Designing a minibinder against a Telluria group antirestriction protein

A methionine on a loop was the most distinctive residue of this site on the target, an antirestriction protein from the Telluria group. The binder was a 66-residue miniprotein. All structures and binding outcomes here came from computational prediction, and none was measured.

Target sequence: METINAHLKQPRGRAAVTATLVTSDLERMECLPRIAGMRCVLLESTIFDTLARICDSYEGGYWHFYNLSNGGFYMAPDSDAAFPLSCENYFEHTVCADTAGIIASASAYSHLSFLSNGKRFATAYHQLSEFIFQHRDAGLIRAALD

Starting binder: MRKLTEEQKAFVREFLENAAEVYPEYAKRLGEAVFLNGGDIPPPESPRQITLLLWLERLYRQYFRN

Co-folded model of the target and the binder:
């Protein structure tokens, strides 16, 4: 255990990570290529397929895109519906669209980080994890991703 | 499409090879339009085709910038 004279410095990057909704169509077109480069098609598909796999009621639709202040990104369905999730790790919980999107995005990053040249997806996963740590639903999101 | 250098062809080929991991028939048809049919890209038939072409253009501009 740390002694009473330990004065731990706060790690760099402790400042809050903020998410900004990407509103213009032109800026939206820049998001996935920025994160994934040549694999932008694969990233989009993996995110959609992930949500479809863990949420039987998901039927597609429009997604909001969010840039994170640390350079990260996630996307989430534009929906007021509840999303009942059932993951292979036995996580079962109903979440809002924003939380479902964060889970799908982070899961896609984790999966893609194992591909050859997957370092950019590991980076994207860590950037999103900083945002998740501060998130209202952090416990649920971590349980889903575990 | 207009005349491409070998470097430009390699770049487009790499993009299409990555797209083919998800959409093999779609990437094949786009590759045929670019490389085999004199470079005349047919009108896009879906929002997916539009998105793919815009992503290719964006990545191309980024890579060959200056």
């Amino acid at each position: 255990m740390e002694t009473i004279n330990a004065h731990l410095k706060q790690p760099r990057g402790r400042a809050a990570v903020t998410a900004t909704l990407v509103t213009s169509d032109l800026e939206r077109m820049e998001c996935l290529p920025r994160i994934a480069g040549m694999r932008c098609v694969l990233l989009e598909s993996t995110i959609f397929d992930t949500l479809a796999r863990i949420c039987d009621s998901y039927e597609g639709g429009y997604w909001h895109f969010y840039n994170l202040s640390n350079g990260g990104f996630y996307m989430a369905p534009d929906s007021d519906a509840a999303f009942p999730l059932s993951c292979e790790n036995y996580f079962e919980h109903t979440v809002c669209a924003d939380t479902a999107g964060i889970i799908a995005s982070a899961s896609a990053y984790s999966h893609l980080s194992f591909l050859s040249n997957g370092k950019r997806f590991a980076t994207a996963y860590h950037q999103l994890s900083e945002f998740i740590f501060q998130h209202r639903d952090a416990g649920l999101i971590r349980a889903a991703l575990d | 499409m207009r005349k491409l250098t070998e470097e430009q062809k390699a770049f487009v080929r790499e993009f299409l090879e990555n797209a083919a991991e998800v959409y093999p028939e779609y990437a094949k048809r786009l590759g045929e339009a670019v490389f085999l049919n004199g470079g005349d890209i047919p009108p896009p038939e879906s929002p997916r085709q539009i998105t793919l072409l815009l992503w290719l253009e964006r990545l191309y501009r980024q890579y060959f910038r200056n």

In the starting model, that methionine, target Met38, lay against Phe11, Glu14, Phe15 and Asn18 of the binder's first helix and Leu59 of its third. The third helix also covered target Met29, Leu32, Pro33, Cys40 and Val41, and its Arg48 and Arg58 formed salt bridges with target Glu44 and Glu30, respectively. Each candidate was made from, and compared with, the incumbent, meaning the best design up to that point.

Phe15Ile, in the binder's first helix, was predicted to impair binding severely. The phenylalanine had rested against target Met38, and with isoleucine no reliable complex emerged. Aromatic rings pair well with methionine, so a shorter, branched side chain may have left Met38 poorly covered. The substitution was dropped.

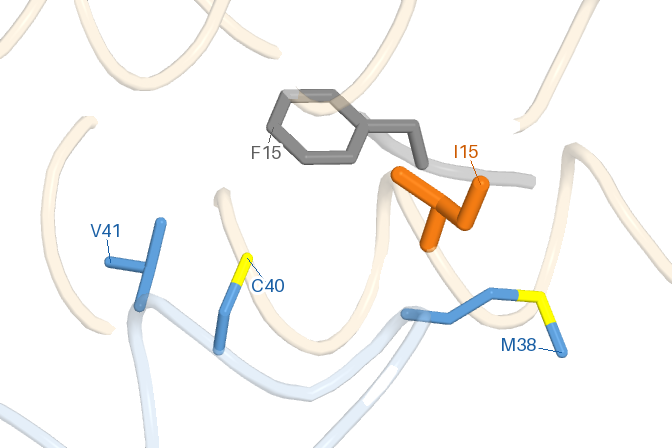
Phe15Ile beside target Met38, Cys40 and Val41, with the old side chain in gray, the new one in orange and the target's residues in blue. Dashes in these pictures mark polar contacts in a single prediction; only those that persist from model to model count as bonds in the text.

Leu59Glu, in the third helix, underperformed in silico by a wide margin. Leucine had contacted target Pro33, Gly37 and Met38, whereas the glutamate variant could not be placed with confidence. A charge was probably costly on this largely nonpolar surface, and leucine stayed.

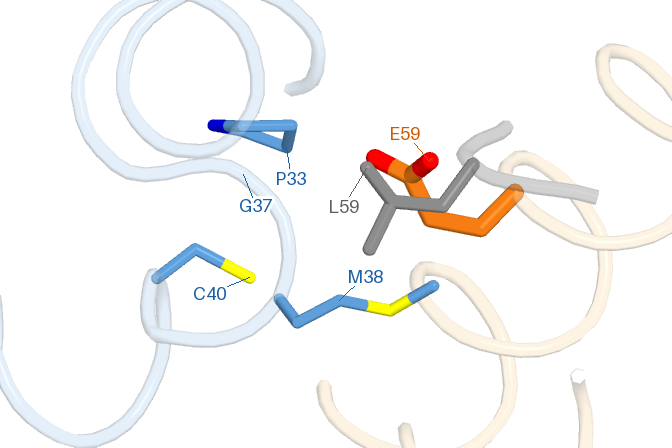
Leu59Glu with target Pro33, Gly37, Met38 and Cys40.

Trp55Tyr left predicted binding about the same. From the third helix, tyrosine still reached target Met29, Leu32, Pro33, Cys40 and Val41, but lacked tryptophan's hydrogen bond to the Met29 backbone and its contact with Glu44. Binder Asn18 gained packing and a hydrogen bond with target Arg39, while binder Thr51 came away from Met29. The smaller ring seemed an adequate replacement, but the incumbent stood.

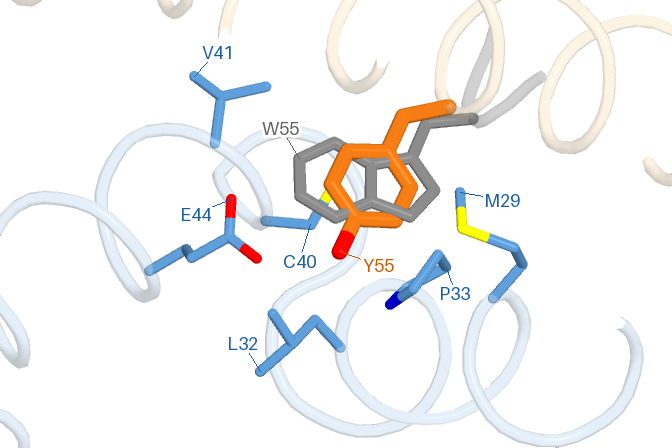
Trp55Tyr among target Met29, Leu32, Pro33, Cys40, Val41 and Glu44.

Ala19Ile, in the first helix, performed on a par with the incumbent in silico. Alanine had only grazed target Val41 and isoleucine packed against it, but binder Trp55 lost contact with target Glu44. The gain and loss may have offset each other, and the candidate was set aside.

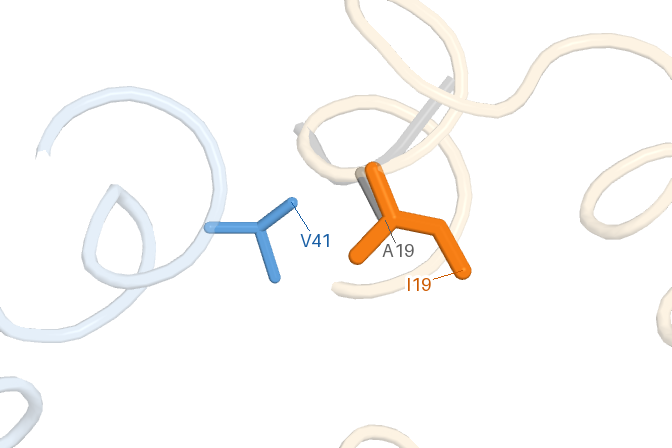
Ala19Ile next to target Val41.

Val22Leu was predicted to destabilize the complex. Valine, in the first helix, had fitted against target Val41, Leu42 and Ser45, and leucine gave no dependable binding geometry. Since both are hydrophobic, the longer side chain was more likely a problem of shape than of polarity. Valine was retained.

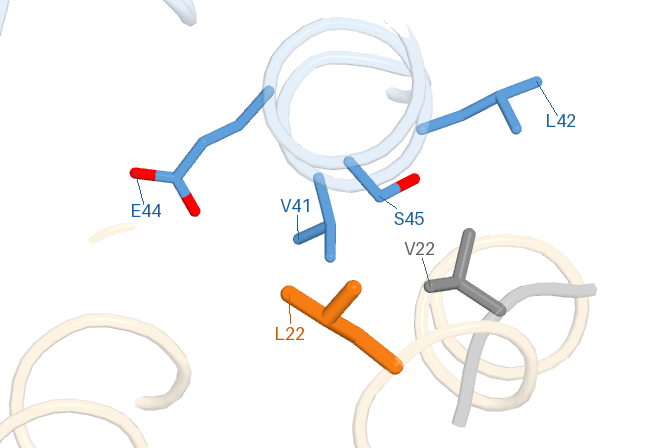
Val22Leu facing target Val41, Leu42, Glu44 and Ser45.

Leu59Tyr underperformed in silico and was discarded. Where leucine had sat on target Pro33, Gly37 and Met38, the new model was too uncertain to assign contacts. Together with the glutamate result, this suggested that the spot suited a moderately sized nonpolar side chain better than a charge or a bulky ring with a polar tip.

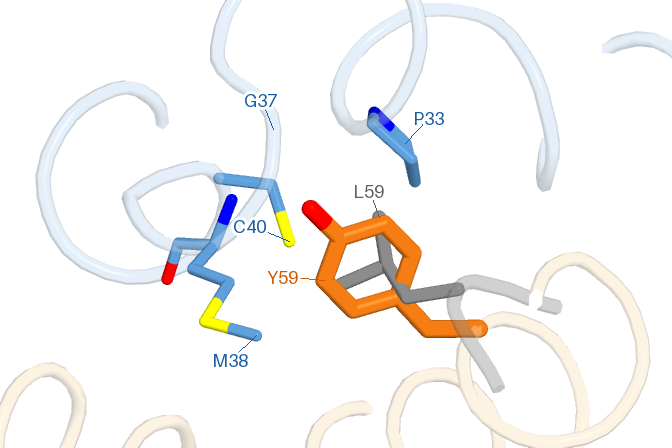
Leu59Tyr with target Pro33, Gly37, Met38 and Cys40.

Trp55Asn+Arg58Asn was predicted to impair binding and was not kept. Tryptophan had spanned the target patch around Met29, Pro33 and Val41, while arginine had touched Pro33 and paired with Glu30. The candidate yielded no trustworthy complex. Short, neutral amides could presumably replace neither the ring's surface nor the charge, though the two effects could not be separated.

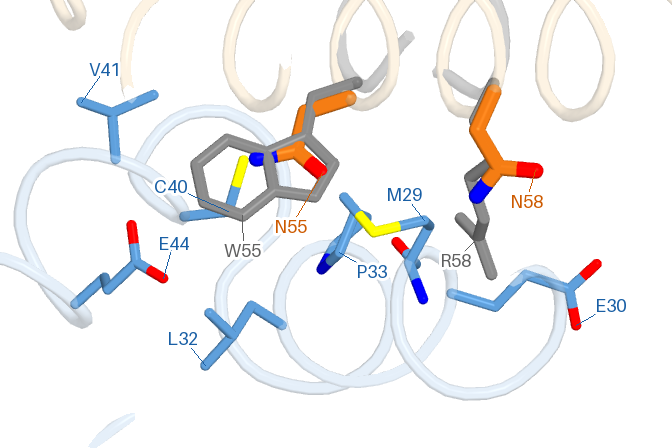
Trp55Asn+Arg58Asn with target Met29, Glu30, Leu32, Pro33, Cys40, Val41 and Glu44.

Phe15Val+Arg58Tyr underperformed the incumbent in silico, so the starting design remained in place. The pair removed the ring on target Met38 and the charge that paired with target Glu30, and the binder's placement became uncertain. Either loss could have been responsible, the first being consistent with Phe15Ile.

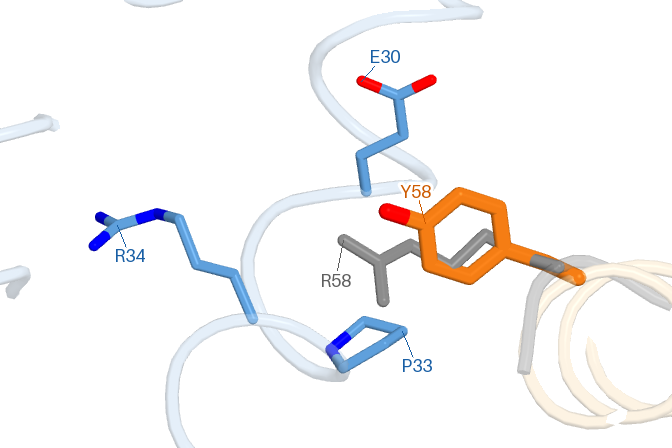
The Arg58Tyr substitution near target Glu30, Pro33 and Arg34.

Leu52Ile, in the third helix, was predicted to improve binding and became the incumbent. Leucine had packed against target Val41, whereas isoleucine only brushed it in this model. The contacts therefore did not explain the gain.

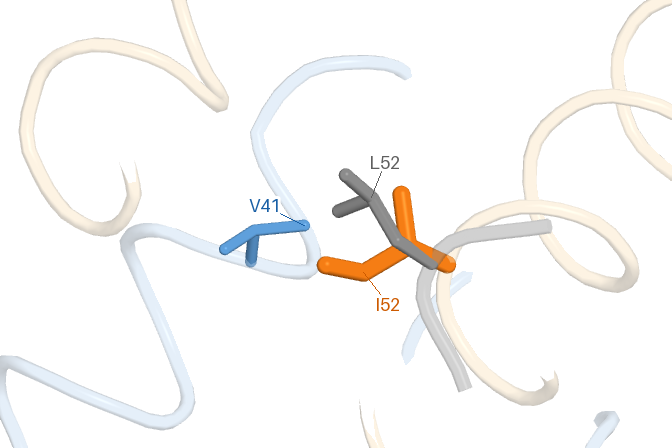
Leu52Ile beside target Val41.

Leu53Ile outperformed the new incumbent in silico and was carried forward with Leu52Ile. Neither side chain at this third-helix position made lasting contact with the target. An indirect effect through the binder's own packing was possible, but the interface offered no explanation.

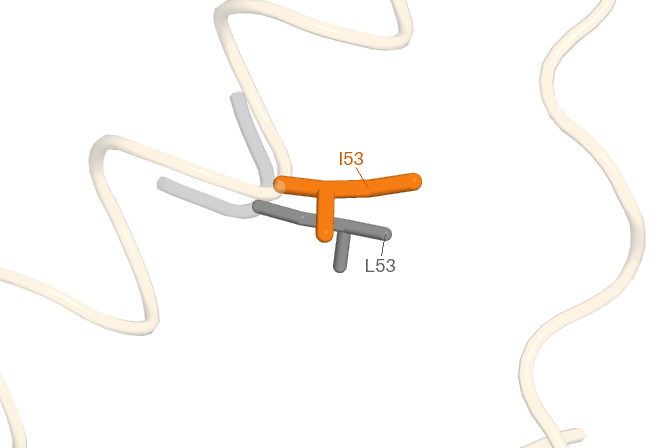
Leu53Ile, with no target residue close enough to be drawn.

Thr51Asn+Trp55Tyr was predicted to stabilize the complex, and both substitutions were adopted. In the incumbent, Thr51 no longer touched the target consistently, but asparagine lay against target Met29. Tyrosine gave up tryptophan's hydrogen bond to the Met29 backbone and its Val41 contact, kept the rest of the patch and hydrogen-bonded to target Glu44. Binder Arg48 moved its salt bridge from Glu44 to target Asp49 and settled on target Phe48, and binder Phe15 reached Val41. Meanwhile, binder Asn18 lost a hydrogen bond to target Arg39, and binder Arg58 left target Pro33. The rearranged polar contacts may have supplied the benefit. Because Trp55Tyr alone had been neutral in an earlier background and Thr51Asn was not tried alone, neither could take sole credit.

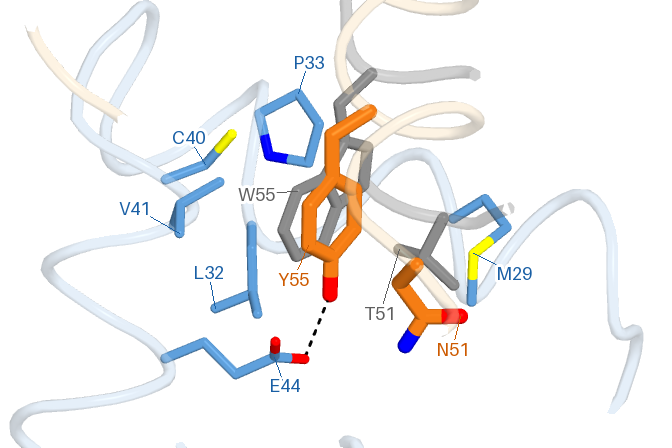
Thr51Asn+Trp55Tyr among target Met29, Leu32, Pro33, Cys40, Val41 and Glu44.

Leu54Ala was predicted to improve binding and joined the retained substitutions. Alanine touched target Met29 just as leucine had, and binder Leu59 regained a contact with target Met38 that had lapsed along the way. Trimming the side chain may have let the third helix sit more snugly on the target.

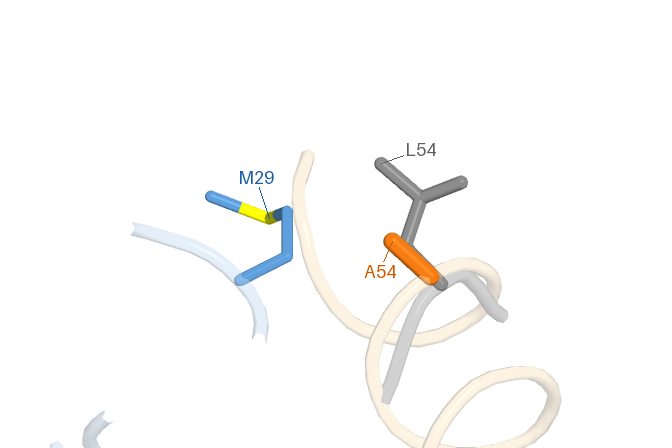
Leu54Ala against target Met29.

Glu21Ile, in the first helix, made no clear difference in silico and was not adopted. Glutamate had skimmed target Leu42, and isoleucine made fuller contact with it. Binder Asn18, Ala19 and Tyr23 picked up target Arg39, Val41 and Ser45, respectively, while binder Val22 lost Val41. The added packing thus brought no evident net benefit.

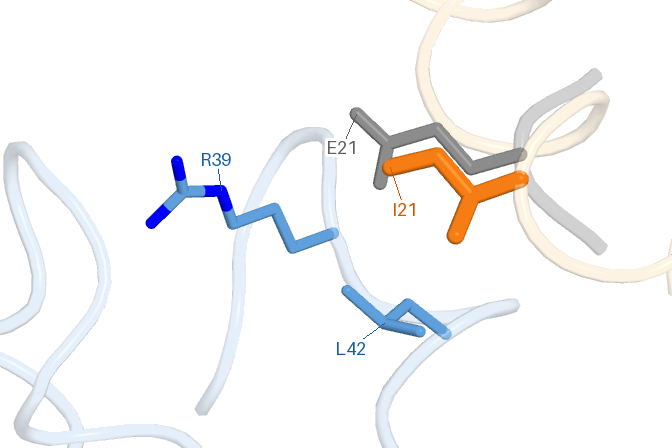
Glu21Ile near target Arg39 and Leu42.

With Glu21Gln, predicted binding was essentially unchanged, and the incumbent stayed. Glutamine, like glutamate, hardly reached target Leu42, and contact with target Val41 passed from binder Val22 to Ala19. Similar results with charged, neutral polar and hydrophobic residues suggested that position 21 lay on a tolerant edge of the interface.

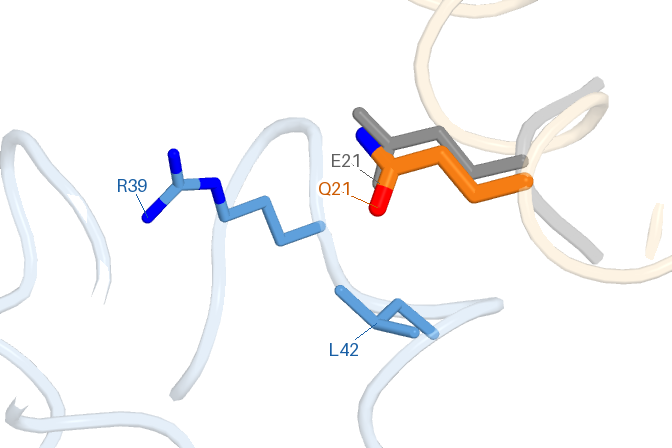
Glu21Gln near target Arg39 and Leu42.

Glu21Ile+Arg58Leu roughly matched the incumbent in silico and was not carried forward. Isoleucine again met target Leu42, while leucine lay against target Glu30 and Pro33 without arginine's salt bridge. Binder Asn18 gained target Arg39, and Ala19 took over target Val41 from Val22. Binder Asn51 lost a hydrogen bond it had by then formed with target Glu44, and Ala54 lost target Met29. As Glu21Ile alone had been neutral, the Glu30 salt bridge appeared dispensable here, perhaps because nonpolar packing compensated.

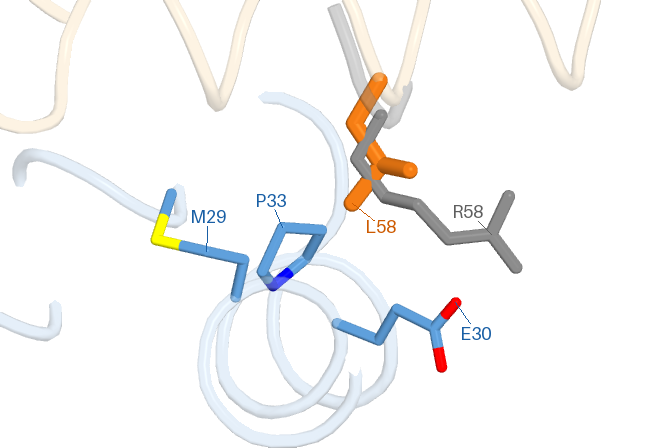
The Arg58Leu substitution with target Met29, Glu30 and Pro33.

Arg48Met, in the third helix, was predicted to destabilize the complex greatly and was rejected. Arginine had rested on target Phe48 and formed a salt bridge with target Asp49, whereas methionine held no persistent contact with the target. The guanidinium group can engage both an aromatic ring and a carboxylate, which probably made it an anchor that an uncharged chain could not replace.

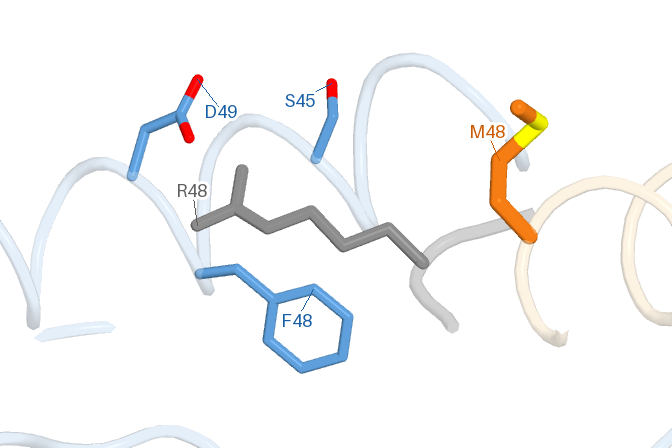
Arg48Met near target Ser45, Phe48 and Asp49.

The best design overall carried Thr51Asn+Leu52Ile+Leu53Ile+Leu54Ala+Trp55Tyr, all in the third helix. It far outperformed the starting design in silico, and its interface was predicted with confidence.

Final binder: MRKLTEEQKAFVREFLENAAEVYPEYAKRLGEAVFLNGGDIPPPESPRQINIIAYLERLYRQYFRN

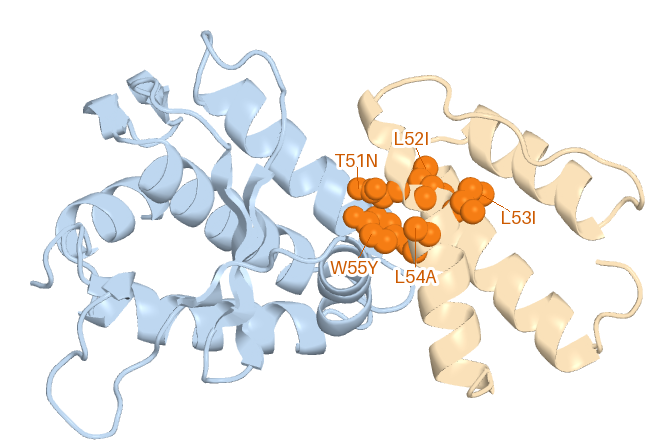
The whole final complex, with the target in pale blue, the binder in pale orange and the side chains that differ from the start as orange spheres.

Against this target, the predictions favored a closely fitted nonpolar center bordered by polar contacts. The center called for an aromatic ring at binder position 15 against target Met38, leucine at 59 against Pro33, Gly37 and Met38, and a compact valine at 22 against Val41, Leu42 and Ser45. Position 55 suited an aromatic residue over target Met29, Leu32, Pro33 and Cys40, most favorably tyrosine accompanied by Asn51, with both hydrogen-bonded to target Glu44 in the final model. Arginine was strongly preferred to methionine at 48, beside target Phe48 and Asp49. A small alanine was favored at 54, as were isoleucines at 52 and 53, although contacts did not account for the isoleucines.

The predictions were largely indifferent to extra hydrophobic bulk at binder positions 19 and 21, and tolerated leucine at 58 alongside Ile21. The changes they marked as ones to avoid were a smaller branched residue at 15, a longer one at 22, glutamate or tyrosine at 59, asparagines at 55 and 58 together, and loss of the arginine at 48.